The surface this binder covers is a patchwork. On one side, helices present a mix of polar and greasy side chains; beside them, short strands and a connecting loop offer arginines, a methionine and exposed backbone. It belongs to an HTH LysR-type domain-containing protein from Pseudomonadota, and the binder is an antibody Fv.

The target sequence, possibly one domain of the full protein: MMAGRFPPLSTLRAFEAAARHLSFTQAAAELFMTQAAINHQIKTLEEWLGLKLFRQMNRRQLLTDKGQAYMAPIQDAL

The starting Fv: VH: EVQLVESGGGLVQPGGSLRLSCAASGYTIGQYWMNWVRQAPGKGLEWVGDIRPYSGITNYNQNFKDRFTISRDKSKNTAYLQMNSLRAEDTAVYYCARLKIDEDTIVALAYWGQGTLVTVSS VL: DIQMTQSPSSLSASVGDRVTITCRASESVSEDGEDYLNWFQQKPGKAPKLLIYSASSLQSGVPSRFSGSGSGTDFTLTISSLQPEDFATYYCHQPYNIVQAFGQGTKVEIK

A model of the two together, with the target as the first chain:
């Protein structure tokens, strides 16, 4: 994507909702998107940042410590 | 520089109640998983429960679900363990511990407080 | 719920001995090549200290004489040459299930 710019706003909205719910399905419902679209937005954001924000364990989404730290700046920007 | 300090332990009679505190410094408590773990004298570690970041949804070891409640207060950067209907077998040192989740492999209770002793005795 | 069983419950050993502790989970704690099994050391009056995460990875600052192995349901902690500061109680732990669990502990005593 465009170097030196903010990540796409849609990826930030997807991340913020997914982080609050720790569920891509619930984030999808909140944002009127499919789970696949949420997953795509999250992966796009992770590639943009060069960071892994979520890990899946035992059918649960875990927010990494870096994902936790990223949440506050995103919430301020939204 | 992450520090966790438990307080609020003491002597309480059976059937009584007690609230333990876990004061956090070096990070914001609502951003990470916070766990309570206890250890009865001469016994092993027993996971009590946790509270997840943001939503504050809690999970408990089934043995405690109806008697113990985990909460937090972000303005005081403190987690709590409310213990009701206490029994002699609840006598233990109670620890708070923060779950560390890195990008790669770590999912572990990497940060612990010093513990606070609760004694339930008539 | 996933129960964790350690063996032995206690052992006596001399400085320099090789010590092996096992931990068995009632269900697999491994998924997609990751092993969600941790080992802790606890000395009297102190909080537990993380030694090993992900079954075999040493936590920062932990001496290389500690090692972990295993996958699925069966795991082993090994101390290759026991030192005086290693006399402690050791716990395995699984964070894999929503309800987490520790093993009952293995006390390593001098003799």

Every structure here is a computed model, and every verdict on binding is a prediction drawn from the modeled interface, with nothing measured. Numbering runs sequentially along each chain, not by an antibody scheme. H: and L: mark the binder's heavy and light chains, and unprefixed residues belong to the target.

At the start, CDR-H1 and CDR-H2 lie against the helices, around Arg20 and Gln68. CDR-H3 runs past Arg55 and Asp65, while the light chain meets the stretch from Met57 to Arg60. Each mutant is built on the best design so far, the template, and compared with it.

The first mutant combines H:K100N, H:D104Q and L:I98D, and it is a poorer predicted binder. L:Asp98 keeps the isoleucine's packing on Arg60 and adds a salt bridge. H:Gln104 retains the backbone hydrogen bond to Arg55, and H:Asn100, like the lysine, only grazes Asp65. Elsewhere the packing shifts and H:Arg98 loses its salt bridge to Asp65, which may offset the new charge pair.

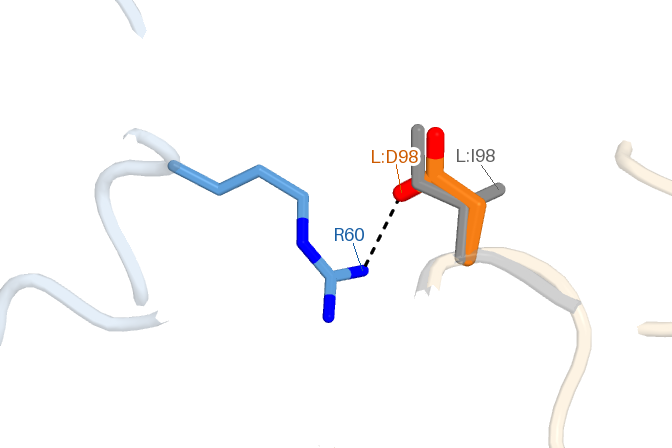
L:I98D beside Arg60, with the old side chain in gray, the new one in orange and target residues in blue. Each close-up shows one of several predicted models, with close polar atoms joined by dashes; the text goes by what most predictions agree on, which may be fewer bonds.

With H:S55R, L:P95L and L:Y96A, the predicted effect is strongly negative, and the model cannot place the binder reliably. H:Ser55 and L:Pro95 make only glancing contact in the template, but L:Tyr96 packs on Met57 and Asn58 while hydrogen-bonding through backbone to Asn58 and Arg60. Losing that ring is a plausible cost, as is putting an arginine near Arg20.

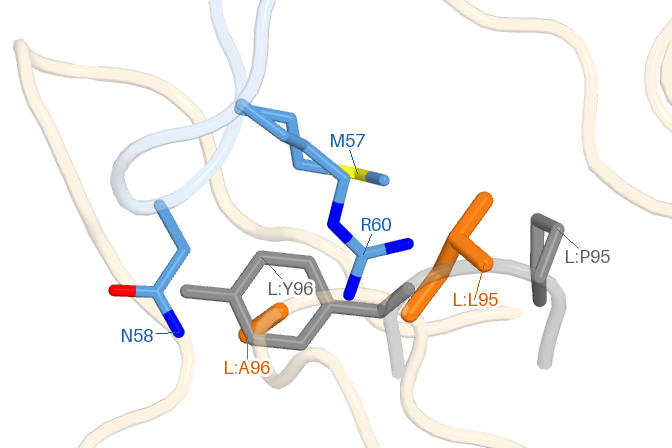
L:Y96A and L:P95L with Met57, Asn58 and Arg60.

H:P53V, H:I101S and L:Y96S together score far below the template, again without a dependable pose. The original residues rest on Gln68, on Leu62 and Thr64, and on Met57 and Asn58, respectively. Serine offers little of the nonpolar surface of isoleucine or tyrosine, so lost packing at both CDR3 loops may be responsible.

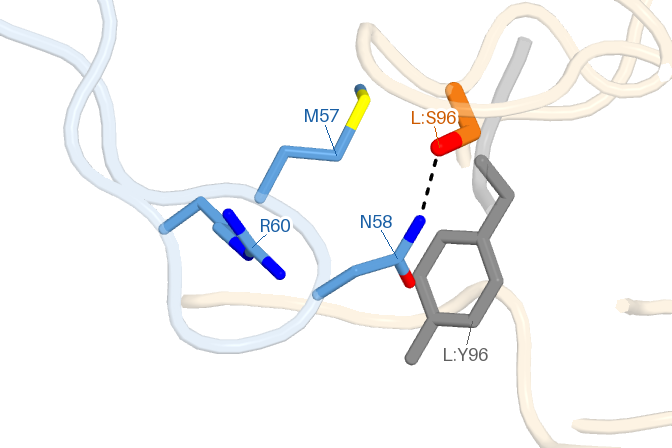
L:Y96S next to Met57, Asn58 and Arg60.

The single swap H:D102E is predicted to destabilize the complex severely. H:Asp102, in CDR-H3, holds Arg55 with a salt bridge and a backbone hydrogen bond. Glutamate keeps the charge and adds just one methylene, yet no trustworthy pose emerges. The likely lesson is that reach matters here as well as charge.

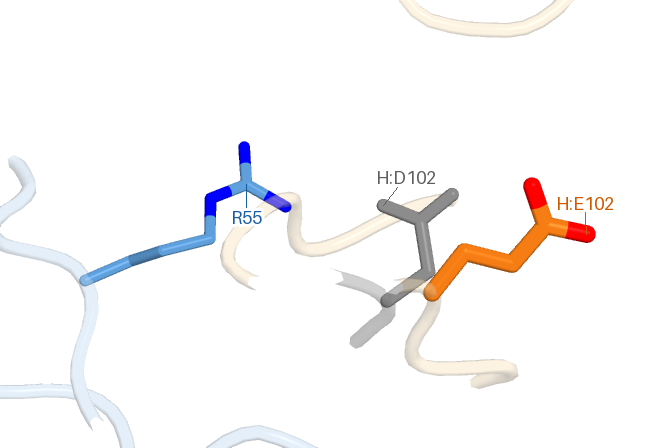
H:D102E near Arg55, laid onto the template's pose.

A mutant carrying H:E103Q, H:I106W and L:Y96S underperforms badly in silico, and its placement is uncertain. The swaps neutralize a glutamate lying against Lys52 and Lys66, add a bulky ring where CDR-H3 bonds to Arg55, and remove the tyrosine from Met57. Any of them could be at fault.

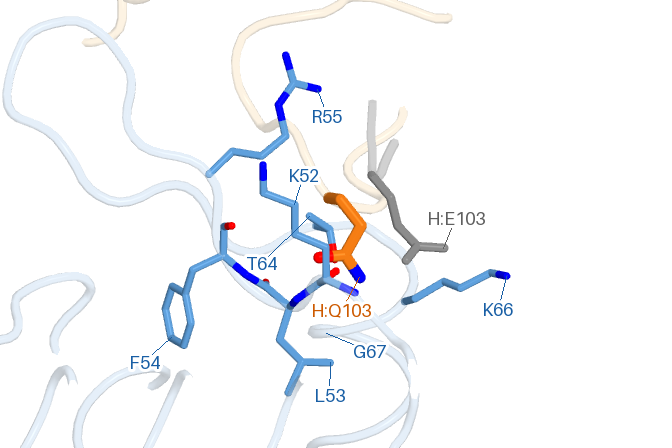
H:E103Q laid onto the template's pose, among target residues including Lys52, Arg55 and Lys66.

Next come H:P53T, H:Y54E and L:Y96F, which give a much poorer predicted binder with no settled pose. In the template, H:Pro53 packs on Gln68, while H:Tyr54 bonds to that residue's backbone and covers Met71, a nonpolar neighbor that glutamate would probably suit less well. Phenylalanine preserves the light-chain ring, but the accompanying CDR-H2 swaps hide whether that is enough.

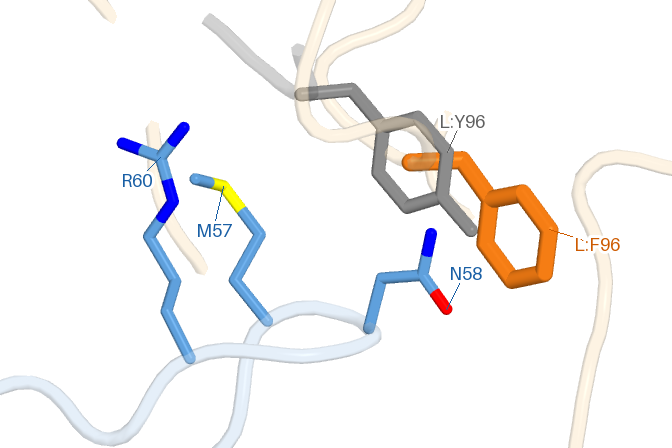
L:Y96F with Met57, Asn58 and Arg60.

On its own, L:I98T scores far below the template. L:Ile98, in CDR-L3, packs on Arg60, whose side chain has a hydrocarbon stem beneath its charged tip. Threonine is branched like isoleucine but smaller and more polar, so it may cover that stem poorly. With no reliable model of the complex, this remains a guess.

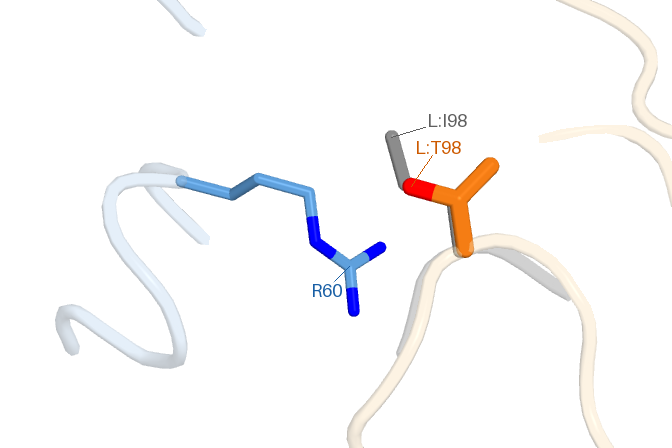
L:I98T beside Arg60, laid onto the template's pose.

The predicted effect of H:P53I, H:S55R and L:E31R is heavily negative, and the binder finds no convincing position. L:Glu31, in CDR-L1, normally hydrogen-bonds to the backbone of Asn58, in an arginine-rich stretch. Adding positive charge both there and near Arg20 could cause repulsion, while replacing the proline could reshape CDR-H2.

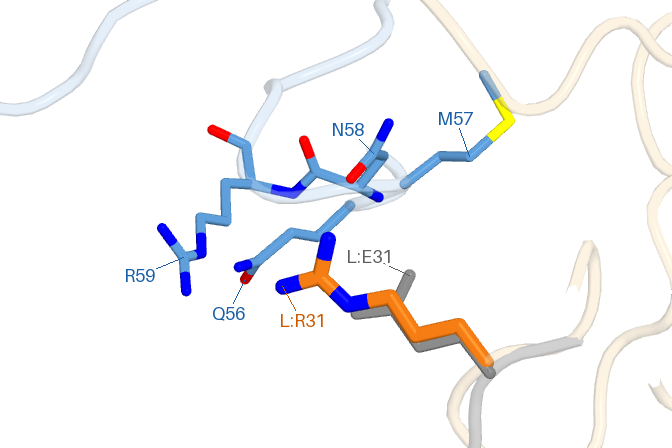
L:E31R laid onto the template's pose, with Gln56, Met57, Asn58 and Arg59.

H:E103N alone underperforms by a wide margin in silico, leaving the pose unresolved. H:Glu103 reaches the backbone of Lys52 with a hydrogen bond and lies against both Lys52 and Lys66. Asparagine is shorter and neutral, so it presumably gives up both the reach and the attraction to those lysines.

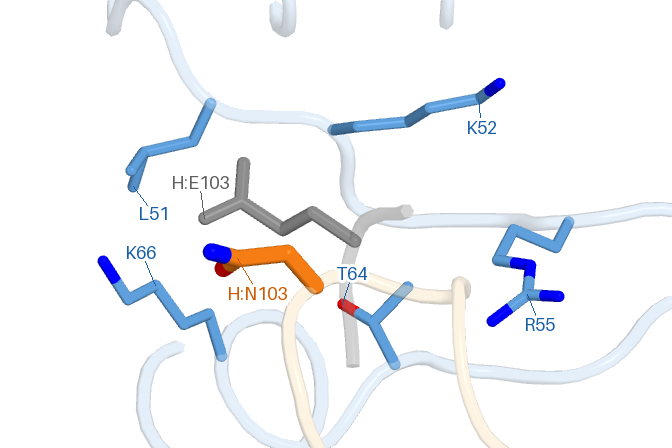
H:E103N laid onto the template's pose, with Leu51, Lys52, Arg55, Thr64 and Lys66.

Together, H:I106V, L:P95N and L:Y96S are predicted to destabilize the complex greatly, and no credible pose results. Valine trims a residue that contacts Arg55 through backbone, while the light-chain swaps remove a rigid proline and the ring on Met57. Every mutant so far that replaces L:Tyr96 has fared very poorly, though always with other swaps present.

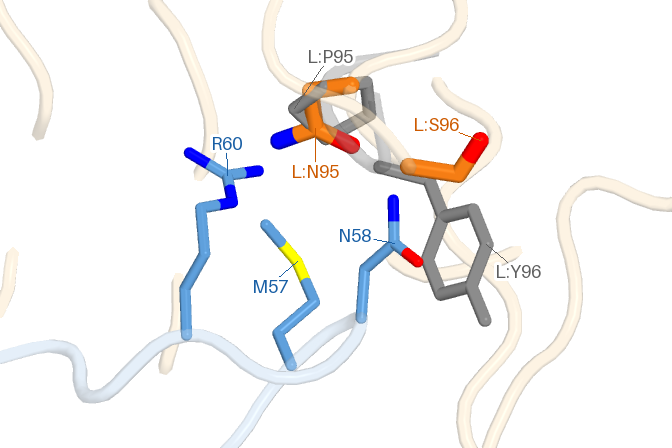
L:Y96S and L:P95N laid onto the template's pose, near Met57, Asn58 and Arg60.

Pairing H:S55Q with L:P95V makes a far poorer predicted binder. H:Gln55 now packs on Arg20, which serine only brushed, and L:Val95 stays as marginal as the proline. The losses lie elsewhere: H:Pro53 leaves Gln68, H:Thr105 drops its backbone bond to Arg55, and H:Val107 comes off Met57. A local gain seems to come at the expense of the wider fit.

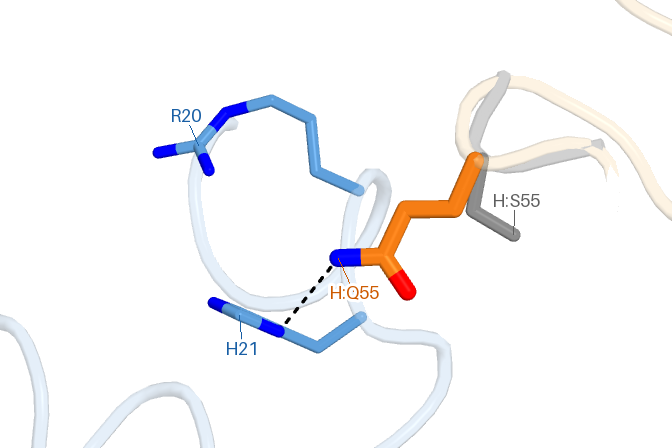
H:S55Q beside Arg20 and His21.

The CDR-H3 swap H:I106M outperforms the starting design in silico and becomes the template. The contacts do not explain why, since both residues make the same backbone hydrogen bond to Arg55. Perhaps the flexible, unbranched methionine lets the loop settle more comfortably.

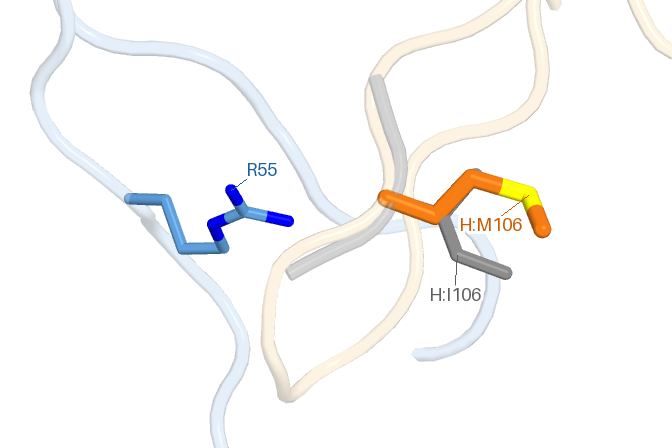
H:I106M next to Arg55.

Adding H:Q31F and H:R52Y is predicted to stabilize the complex, and both are carried forward. Where H:Gln31 only skims Gln68 and Ala72 in the template, H:Phe31 packs on Leu63, Gln68 and Met71 and makes a backbone bond to Gln68. H:Tyr52 keeps the packing on Leu22 but bonds to the backbone of Ala19 instead of Arg20 and His21.

The neighbors adjust. H:Tyr54 trades its Met71 packing and its Gln68 backbone bond for a hydrogen bond to Gln75, H:Ser55 bonds to the backbone of Arg20, and H:Tyr32 leaves Asp65. A ring on the greasy Leu63 and Met71 patch is an attractive explanation, as is less positive charge near Arg20, but the two swaps cannot be separated.

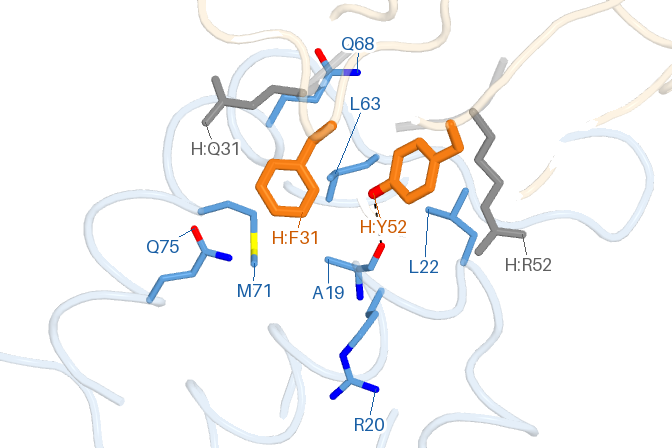
H:R52Y and H:Q31F with Ala19, Arg20, Leu22, Leu63, Gln68, Met71 and Gln75.

With H:F31Y, H:I57S and H:D104H, predicted binding is essentially unchanged, so the template stays. H:Tyr31 keeps the phenylalanine's contacts and adds a hydrogen bond to Gln75, and H:His104 preserves the backbone bond to Arg55. H:Ser57 gives up the isoleucine's faint contact around His21, and H:Ser55 loses its bond to Arg20. Small gains and losses may simply cancel.

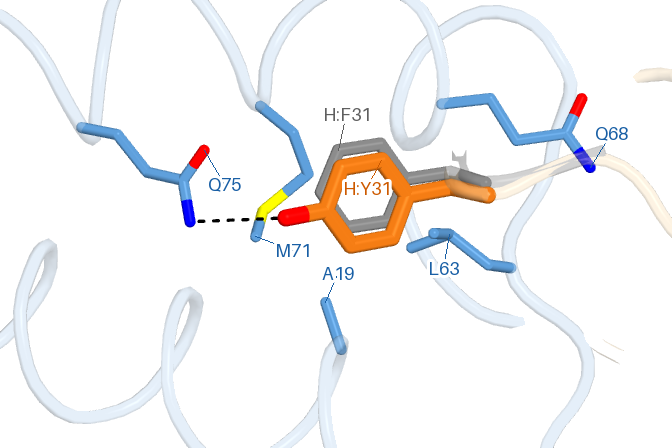
H:F31Y among Ala19, Leu63, Gln68, Met71 and Gln75.

The combination of H:Y32H, H:Y54A and H:S55A scores above the template and replaces it. H:His32 still packs on Gln68 and now hydrogen-bonds to it, although H:Phe31 stops packing there. H:Ala54 surrenders the tyrosine's bonds to Glu16 and Gln75 and only grazes Arg20, while H:Ala55 exchanges a bond to Arg20's backbone for packing on His21. Exposed hydrogen bonds compete with water and can be worth little, so a slimmer CDR-H2 or the new histidine bond may outweigh them.

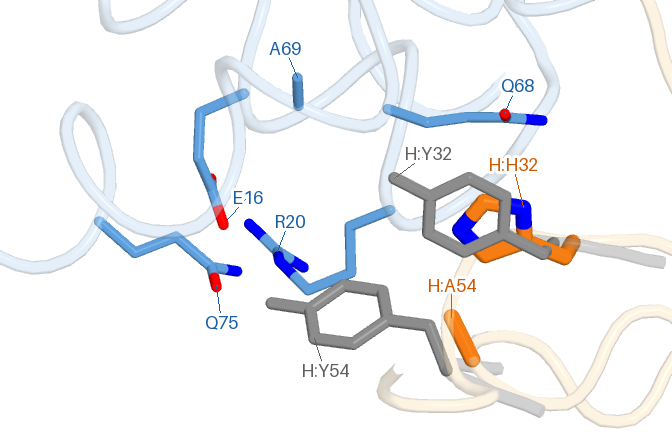
H:Y54A and H:Y32H with Glu16, Arg20, Gln68, Ala69 and Gln75.

For H:Y52S with H:V107F, the predicted effect is sharply negative, and neither is kept. H:Ser52 loses the bond to Ala19 and most of the contact with Leu22, while H:Phe107 packs on Met57 and Leu62 just as valine does. Some contacts appear, including a salt bridge from H:Glu103 to Lys66, but H:Phe31 lifts off Leu63 and Met71 and H:His32 loses its bond to Gln68. The hold on the helices appears to loosen, whether from the missing ring or the added one.

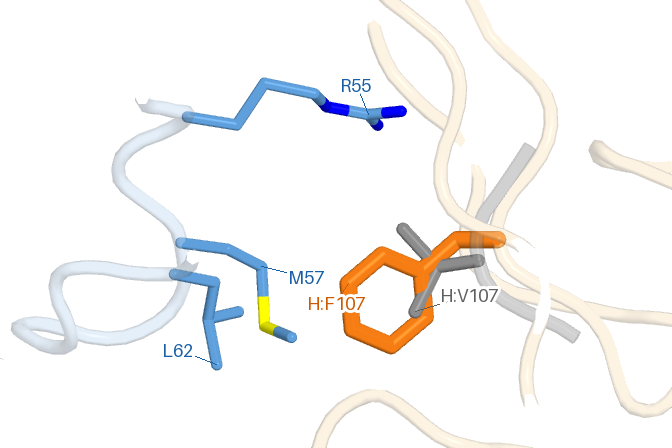
H:V107F beside Arg55, Met57 and Leu62.

The best design overall therefore carries H:Q31F, H:Y32H, H:R52Y, H:Y54A, H:S55A and H:I106M, with the light chain untouched. It is a far better predicted binder than the start, and its interface is modeled with confidence.

Its sequence: VH: EVQLVESGGGLVQPGGSLRLSCAASGYTIGFHWMNWVRQAPGKGLEWVGDIYPAAGITNYNQNFKDRFTISRDKSKNTAYLQMNSLRAEDTAVYYCARLKIDEDTMVALAYWGQGTLVTVSS VL: DIQMTQSPSSLSASVGDRVTITCRASESVSEDGEDYLNWFQQKPGKAPKLLIYSASSLQSGVPSRFSGSGSGTDFTLTISSLQPEDFATYYCHQPYNIVQAFGQGTKVEIK

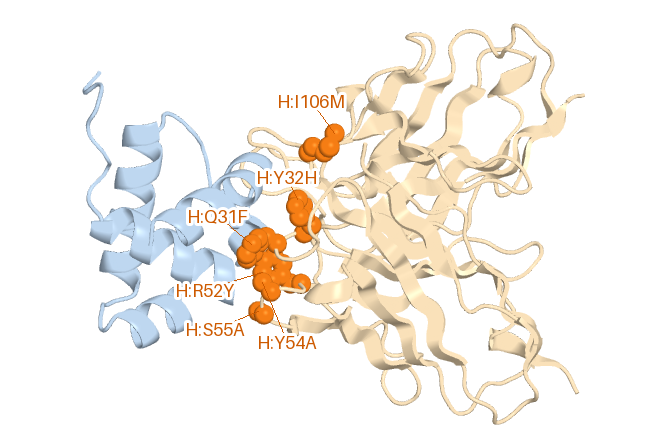
The final complex, with the target in pale blue, the binder in pale orange and side chains that differ from the start as orange spheres.

So what does this target want? Along its strands and loops, the predictions favor a precise, acidic CDR-H3, with H:Asp102 paired to Arg55 and H:Glu103 against Lys52 and Lys66. H:Asp104, H:Thr105 and H:Met106 hold Arg55 through backbone bonds, with methionine preferred to isoleucine at H:106, and H:Lys100 pairs with Asp65. Nonpolar packing comes from H:Ile101 and H:Val107 around Leu62, L:Tyr36 and L:Tyr96 on Met57, and L:Ile98 on Arg60.

On the helices, the predictions favor an aromatic ring at H:31 over Leu63 and Met71, histidine at H:32 beside Gln68, tyrosine at H:52 reaching Ala19 and Leu22, and small side chains at H:54 and H:55. These preferences come from grouped swaps, so they are best taken as a set.

The clearest things to avoid are lengthening H:Asp102, making H:Glu103 short and neutral, and putting threonine in place of L:Ile98, each very costly in silico even alone. With less certainty, the predictions also argue against replacing L:Tyr96 or H:Pro53, and against adding arginines opposite the target's own.